Shaping a minibinder against SinR

A tyrosine sat in a loop at one edge of the binding site on SinR, a Pseudomonas protein, offering both an aromatic ring and hydrogen bonds. Beside it lay helices bearing hydrophobic and charged side chains. Every structure and outcome here was computed by a model, and none was measured at the bench.

Target sequence: MPQYLITYDLHQSGRNYEKVKQGITALGESAKLLESVWLVSHPYTASQIVDHLKVFIDGNDSVAVIELGKNWSTLRVLSEGVTFLKKHRP

Starting binder, 78 residues: MTLEELREKLRREEGVFEVEVNGRTYSVLIYPRQLSLGRKNADGEWTVLAVAANLPASTTQAALAERIVRAAREDLAQ

Structure prediction before any mutation:
Amino acid sequence: MPQYLITYDLHQSGRNYEKVKQGITALGESAKLLESVWLVSHPYTASQIVDHLKVFIDGNDSVAVIELGKNWSTLRVLSEGVTFLKKHRP
Amino acid sequence: MTLEELREKLRREEGVFEVEVNGRTYSVLIYPRQLSLGRKNADGEWTVLAVAANLPASTTQAALAERIVRAAREDLAQ
Repeated sequence: MPQYLITYDLHQSGRNYEKVKQGITALGESAKLLESVWLVSHPYTASQIVDHLKVFIDGNDSVAVIELGKNWSTLRVLSEGVTFLKKHRP
Repeated sequence: MTLEELREKLRREEGVFEVEVNGRTYSVLIYPRQLSLGRKNADGEWTVLAVAANLPASTTQAALAERIVRAAREDLAQ
């Protein structure tokens, strides 16, 4: 099962961080890594994940979905993101 | 397509789909224990109509499909 890094840039006044969180967590197993960076485990392609996420962001917002490789390193990120990485990329 | 055609599609298929039902555009996610439904507004933005994750493992594909169709039917009634 692939894992993905998801990052976004929410530009509008009154940004809906809860709505984008709702869309990301609807993909199943996920963890926040940084303020605008999440990790997910999901069987769909990056393109399908983007198609899903567009429902949960505004037309001026940006999102990127990148499949994780095996090599990773972190410095001072959120602990749930490190737990996710250790689980799926030991 | 019709609501009944959407129901039949969702009972058999998993994925992310963009579909048109009675002139409205919907985005659907259906996957074991998870679903979402969004409607495309006239301005091109999306309204979230239904979302559920981490549903019980016993949740059937048919139950997921029915929840999505019910939400679409309610939206179409407005």

The binder faced the site with four strands. The first two met that tyrosine, SinR's Tyr44, while the fourth reached SinR's Lys19, Val55 and Phe56. Each candidate was compared with the parent sequence, the best design up to that point. All mutations were in the binder.

The first candidate, Ser36Thr, changed a strand 3 serine that grazed SinR's His52 and Phe56. It was level with the parent by the score and was not kept. Threonine's extra methyl group sat against both rings, to no evident benefit.

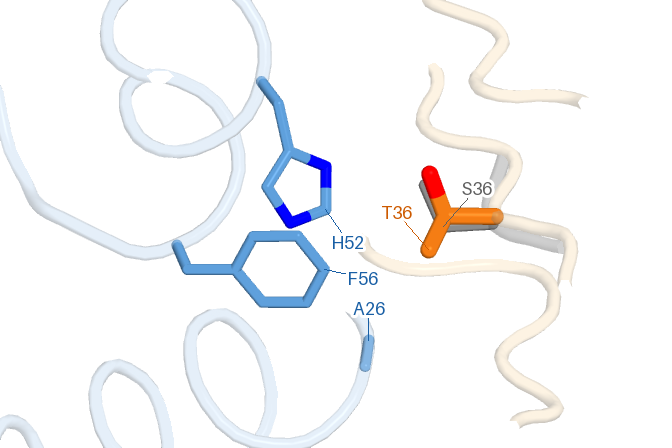
Ser36Thr near SinR's His52 and Phe56, with the old side chain gray, the new one orange and target residues blue. Only one of the repeated predictions is pictured each time, with dashes for its possible hydrogen bonds; the text goes by what most predictions agree on, which may be fewer bonds.

Gly15Glu, Val16Met and Val51Ile came together. On strand 1, Gly15 had made a backbone hydrogen bond to SinR's Tyr44, and Val16 had touched the target's Tyr44, Asp51 and His52; Val51, on strand 4, had met its Gln22. The candidate underperformed badly in silico, and no reliable pose emerged. Three larger side chains may have crowded the interface, but none could be singled out.

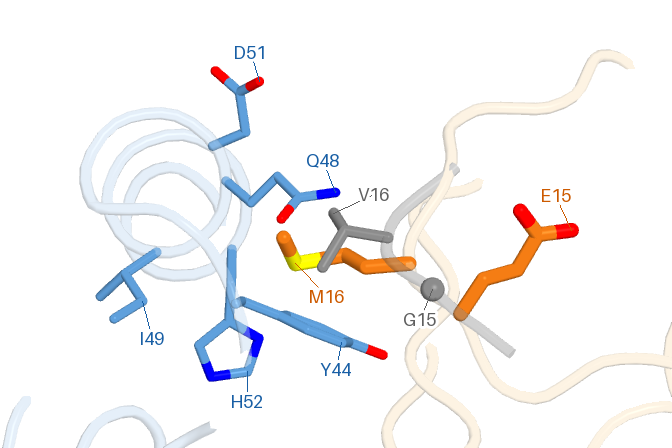
Val16Met and Gly15Glu beside SinR's Tyr44, Asp51 and His52.

Ser27Leu replaced a strand 2 serine that only brushed SinR's Asp51 and Val55. The result was inferior by the score. Leucine reached the target's His52, Lys54 and Val55, so the added contacts did not explain the decline.

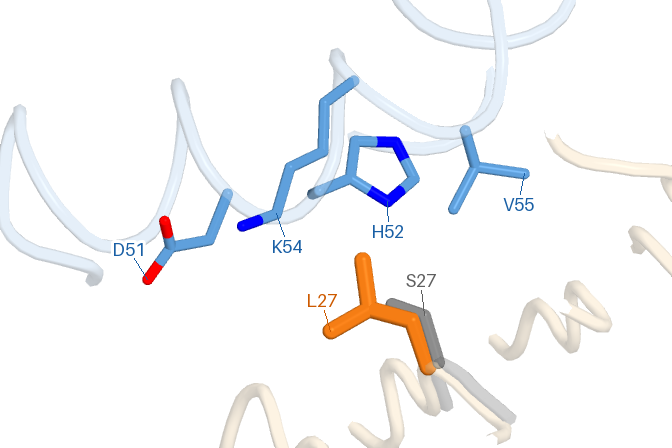
Ser27Leu with SinR's Asp51, His52, Lys54 and Val55.

The next candidate combined Leu29Phe, Gln34Arg and Glu45Arg. Leu29, on strand 2, had rested on SinR's His52, and Gln34, on strand 3, on its Leu27. Glu45, on strand 4, had bonded to the target's Gly59 backbone while lying near the like-charged Asp58. This trio outperformed the parent in silico and replaced it. Phe29 spanned SinR's Leu27, His42, Tyr44 and His52, Arg34 met its Leu27 and Gly28, and Arg45 made only glancing contact. Fuller aromatic packing and relief of charge repulsion were both plausible reasons.

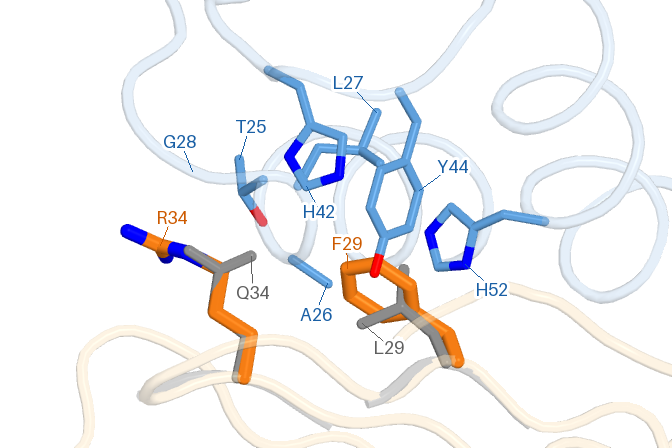
Leu29Phe and Gln34Arg among SinR's Leu27, Gly28, His42, Tyr44 and His52.

Gly38Gln, Arg45Gln and Val48Trp followed. Gly38, on strand 3, had skimmed SinR's Val55, Arg45 had skimmed its Gln12, Asp58 and Gly59, and Val48, on strand 4, had lain against its Lys19 and Phe56. By the score, the candidate was far inferior. The model could not place it confidently, perhaps because positions 38 and 48 lacked room for the added bulk.

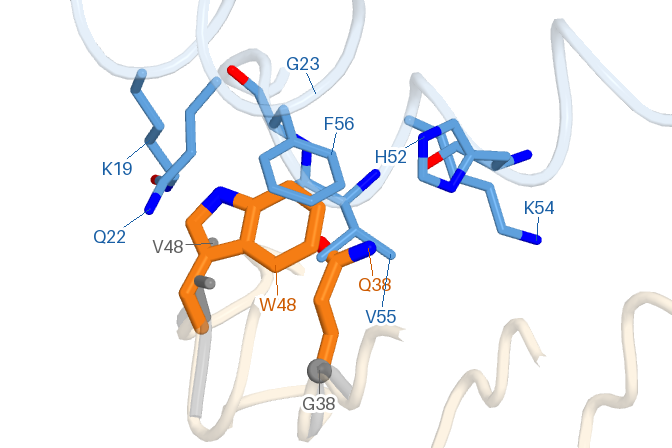
Val48Trp and Gly38Gln, laid onto the parent's pose, near SinR's Lys19, Val55 and Phe56.

Another candidate joined Ser27Leu to Phe29Asn and Trp46Met. Ser27 had lain at the fringe and Phe29 among the target's rings, while Trp46, on strand 4, had covered SinR's Lys54 and Val55 and made a backbone hydrogen bond to its Lys19. In silico, it underperformed severely. The binder shifted: Asn29 bonded to SinR's Ala26 backbone, and the new leucine and methionine both met its Tyr44 and Gln48. Losing two aromatic side chains may have unseated the original pose.

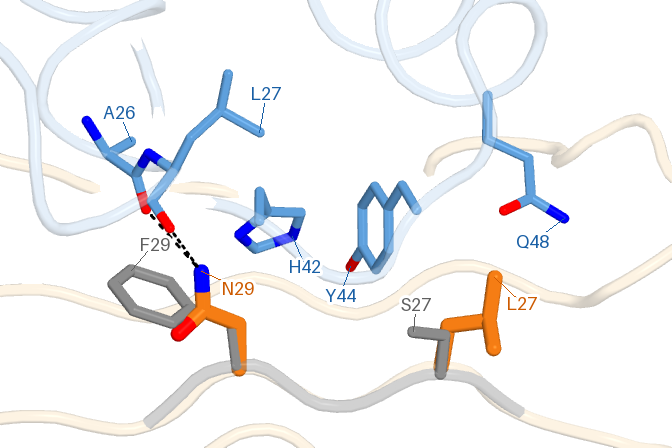
Phe29Asn and Ser27Leu near SinR's Ala26, Tyr44 and Gln48, with the old binder laid onto the new pose.

Val16Ser altered a valine that, in this parent, nestled against SinR's Tyr44, Gln48, Asp51 and His52. It proved far inferior by the score. Serine made only faint contact, and the backbone hydrogen bond from the binder's Ile30 to the target's Tyr44 vanished. A small polar group probably left the space underfilled.

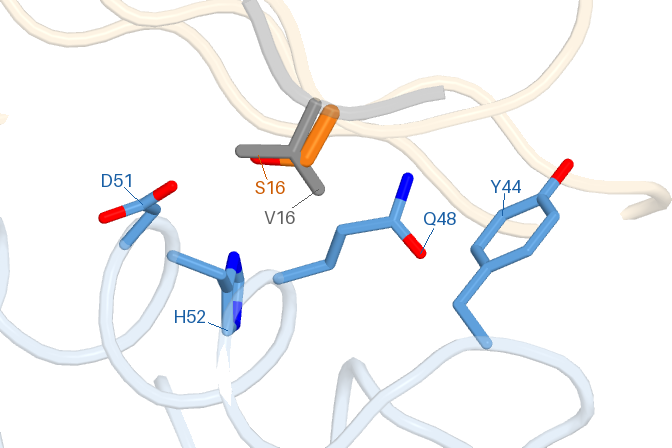
Val16Ser with SinR's Tyr44, Gln48, Asp51 and His52.

Val16Leu put a longer hydrophobic side chain among the same four target residues. It underperformed the parent in silico. Leucine kept only SinR's Asp51 and His52, and the backbone bonds from the binder's Ile30 and Trp46 were lost, suggesting that shape mattered as well as hydrophobicity.

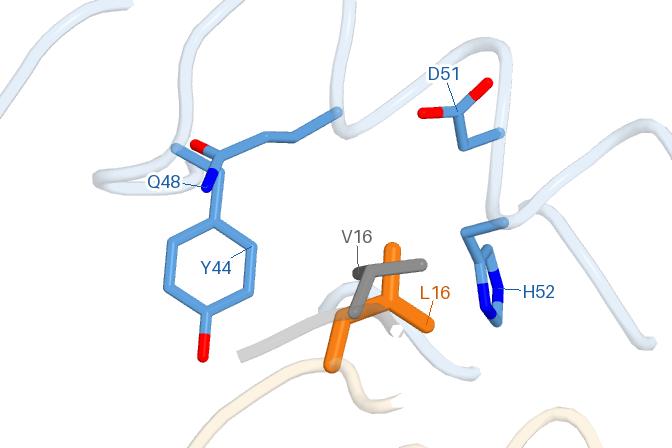
Val16Leu facing SinR's Tyr44, Gln48, Asp51 and His52.

Gly38Arg, Arg45Tyr and Trp46Tyr changed two lightly engaged residues and the tryptophan lying over SinR's Lys54 and Val55. The combination was inferior by a wide margin in the score and gave no trustworthy pose. Crowding at position 38 or a smaller ring at 46 could have been responsible.

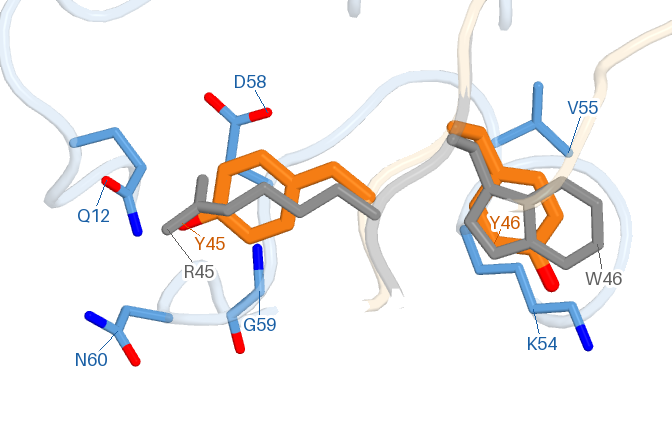
Trp46Tyr and Arg45Tyr, laid onto the parent's pose, near SinR's Lys54, Val55 and Asp58.

Next came Tyr31His, Ser36Thr and Ala53Leu. Tyr31, on strand 2, had lain along SinR's His42, Pro43 and Tyr44, Ser36 had touched its Phe56, and Ala53, in a loop, had grazed its Thr25 and Ala26. The candidate underperformed in silico. His31 kept its neighbors and added a hydrogen bond to the target's Tyr44, and Thr36 and Leu53 packed more closely, but the binder's Val51 lost SinR's Phe56. These contacts gave no clear explanation.

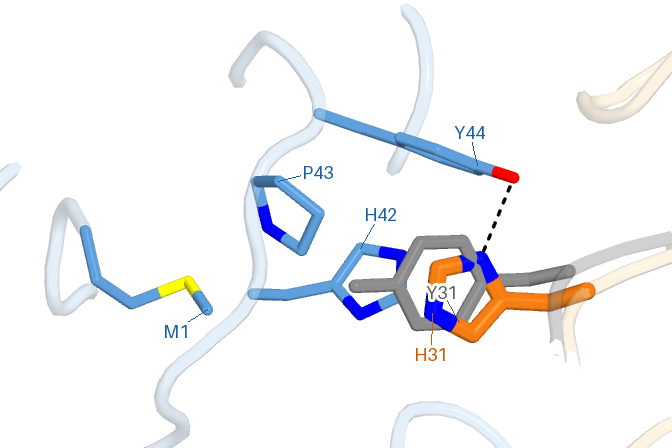
Tyr31His beside SinR's His42, Pro43 and Tyr44.

Arg45Asn removed the arginine hovering near SinR's Gln12, Asp58 and Gly59. The score was essentially unchanged, and the parent stayed. Asparagine bonded to the target's Gly59 backbone; a positive charge here appeared dispensable.

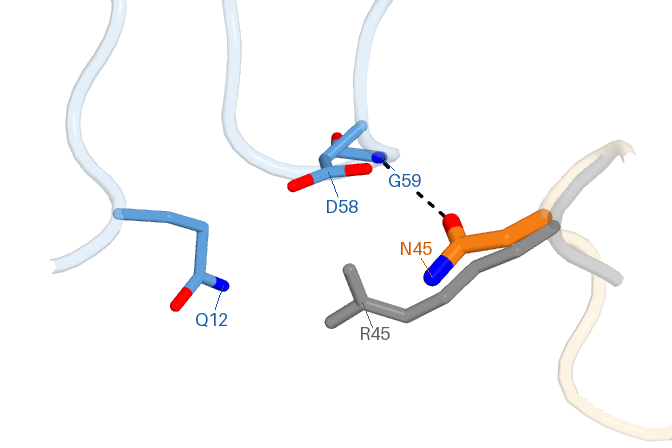
Arg45Asn near SinR's Gln12, Asp58 and Gly59.

Arg34Gln restored the starting residue where arginine had leaned on SinR's Leu27 and Gly28. Superior by the score, it became the parent sequence. Glutamine still touched the target's Leu27 and now hydrogen-bonded to that residue's backbone and to His42. Its shorter amide seemed the better fit, implying that the earlier trio had advanced despite Arg34.

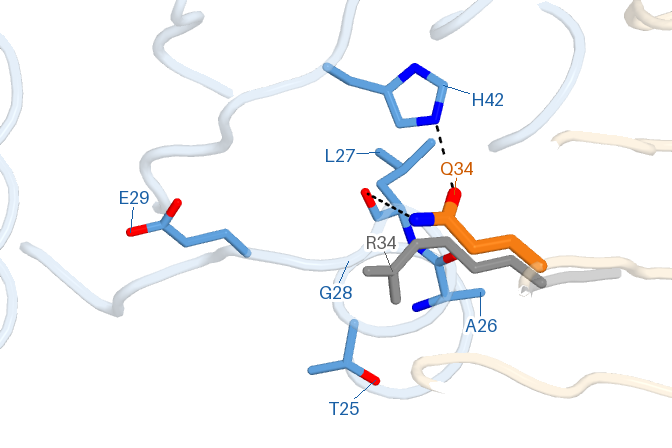
Arg34Gln with SinR's Leu27, Gly28 and His42.

Ala52Glu changed a strand 4 alanine that scarcely reached SinR's Ala26. It outperformed the parent in silico and was carried forward. Glutamate remained just as peripheral, so the contacts did not account for the gain.

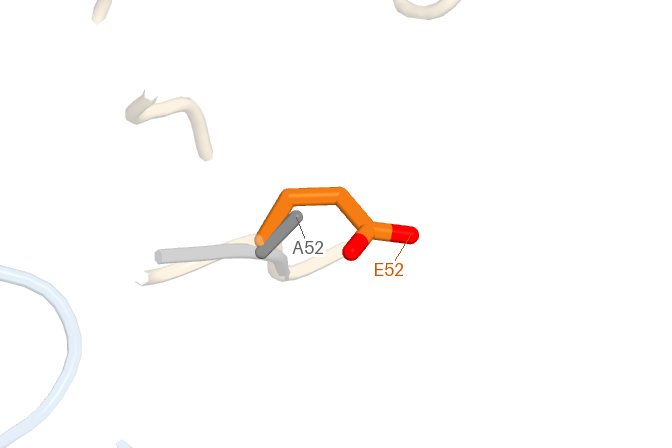
Ala52Glu, with no target residue close enough to be drawn.

Val16Ala trimmed the valine seated against SinR's Tyr44, Gln48, Asp51 and His52. The candidate was greatly inferior by the score. Alanine retained only the target's Gln48. With serine too small and leucine apparently ill-shaped, this spot seemed to need valine's compact branching.

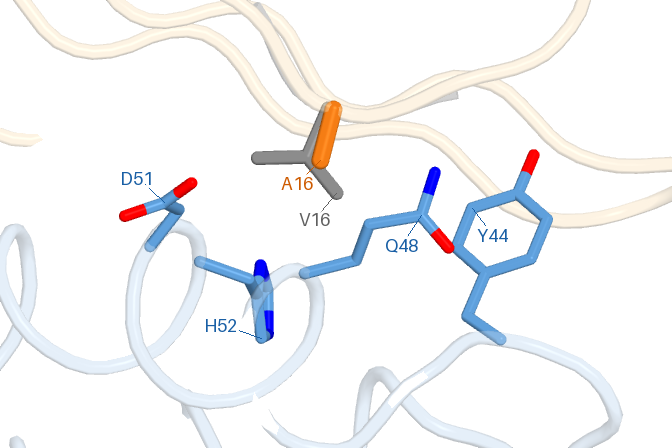
Val16Ala among SinR's Tyr44, Gln48, Asp51 and His52.

Phe29Leu returned the starting residue to the position bridging SinR's Leu27, His42, Tyr44 and His52. It underperformed heavily in silico. Leucine held the target's Tyr44 and His52 but missed the other two. This isolated change supported the broad phenylalanine ring as a source of the earlier trio's gain.

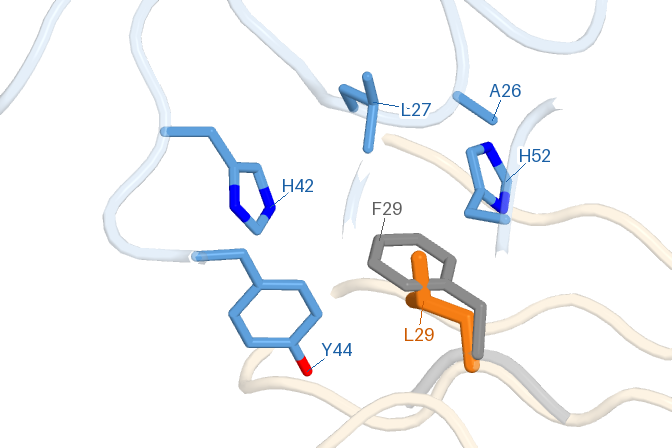
Phe29Leu with SinR's Leu27, His42, Tyr44 and His52.

Gln34Trp replaced the amide bonded to SinR's His42 and Leu27 backbone. By the score, it was much inferior. Tryptophan spread across to the target's Tyr44, Gln48, Ile49 and His52, but the binder shifted, and its Gly15 and Val16 lost hold of that tyrosine. The bulky ring probably gained its contacts by displacing the strands.

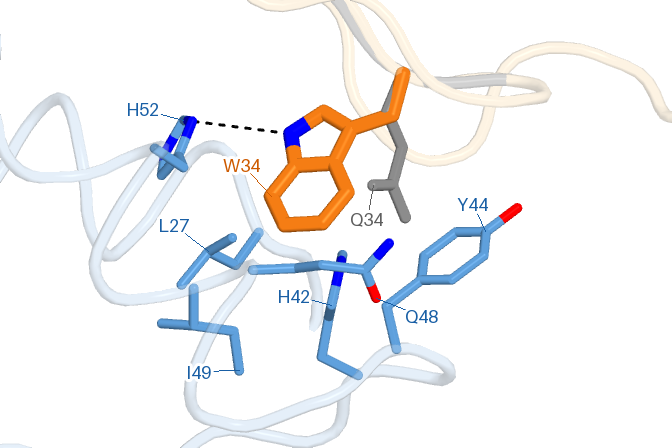
Gln34Trp near SinR's Leu27, His42, Tyr44 and His52, with the old binder laid onto the new pose.

The best design carried Leu29Phe, Glu45Arg and Ala52Glu. It was far superior to the start by the score, with a confidently predicted interface.

Final sequence: MTLEELREKLRREEGVFEVEVNGRTYSVFIYPRQLSLGRKNADGRWTVLAVEANLPASTTQAALAERIVRAAREDLAQ

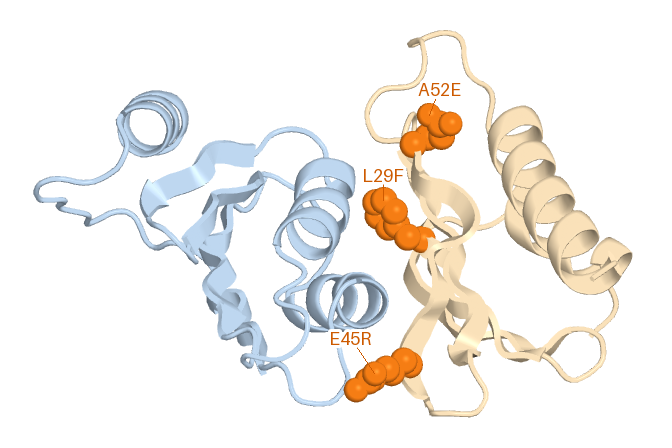
The final complex, target pale blue and binder pale orange, with side chains that differ from the start as orange spheres.

The predictions favored a binder gathered around SinR's Tyr44 and His52: a compact valine at 16, a broad phenylalanine at 29 and a hydrogen-bonding glutamine at 34, with backbone bonds from Gly15 and Ile30 to the target's tyrosine. The binder's Tyr31, Trp46, Val48 and Val51 supplied further packing, though none was varied alone, and its untested Glu18 paired with SinR's Lys54. Position 45 accepted arginine or asparagine, and glutamate was preferred to alanine at 52 for unclear reasons. The predictions argued against shrinking or lengthening residue 16, removing the ring at 29, placing long or bulky side chains at 34, or putting leucine at 27, and less certainly against enlarging Gly38. Overall, they favored a close fit in the original pose over extra contacts.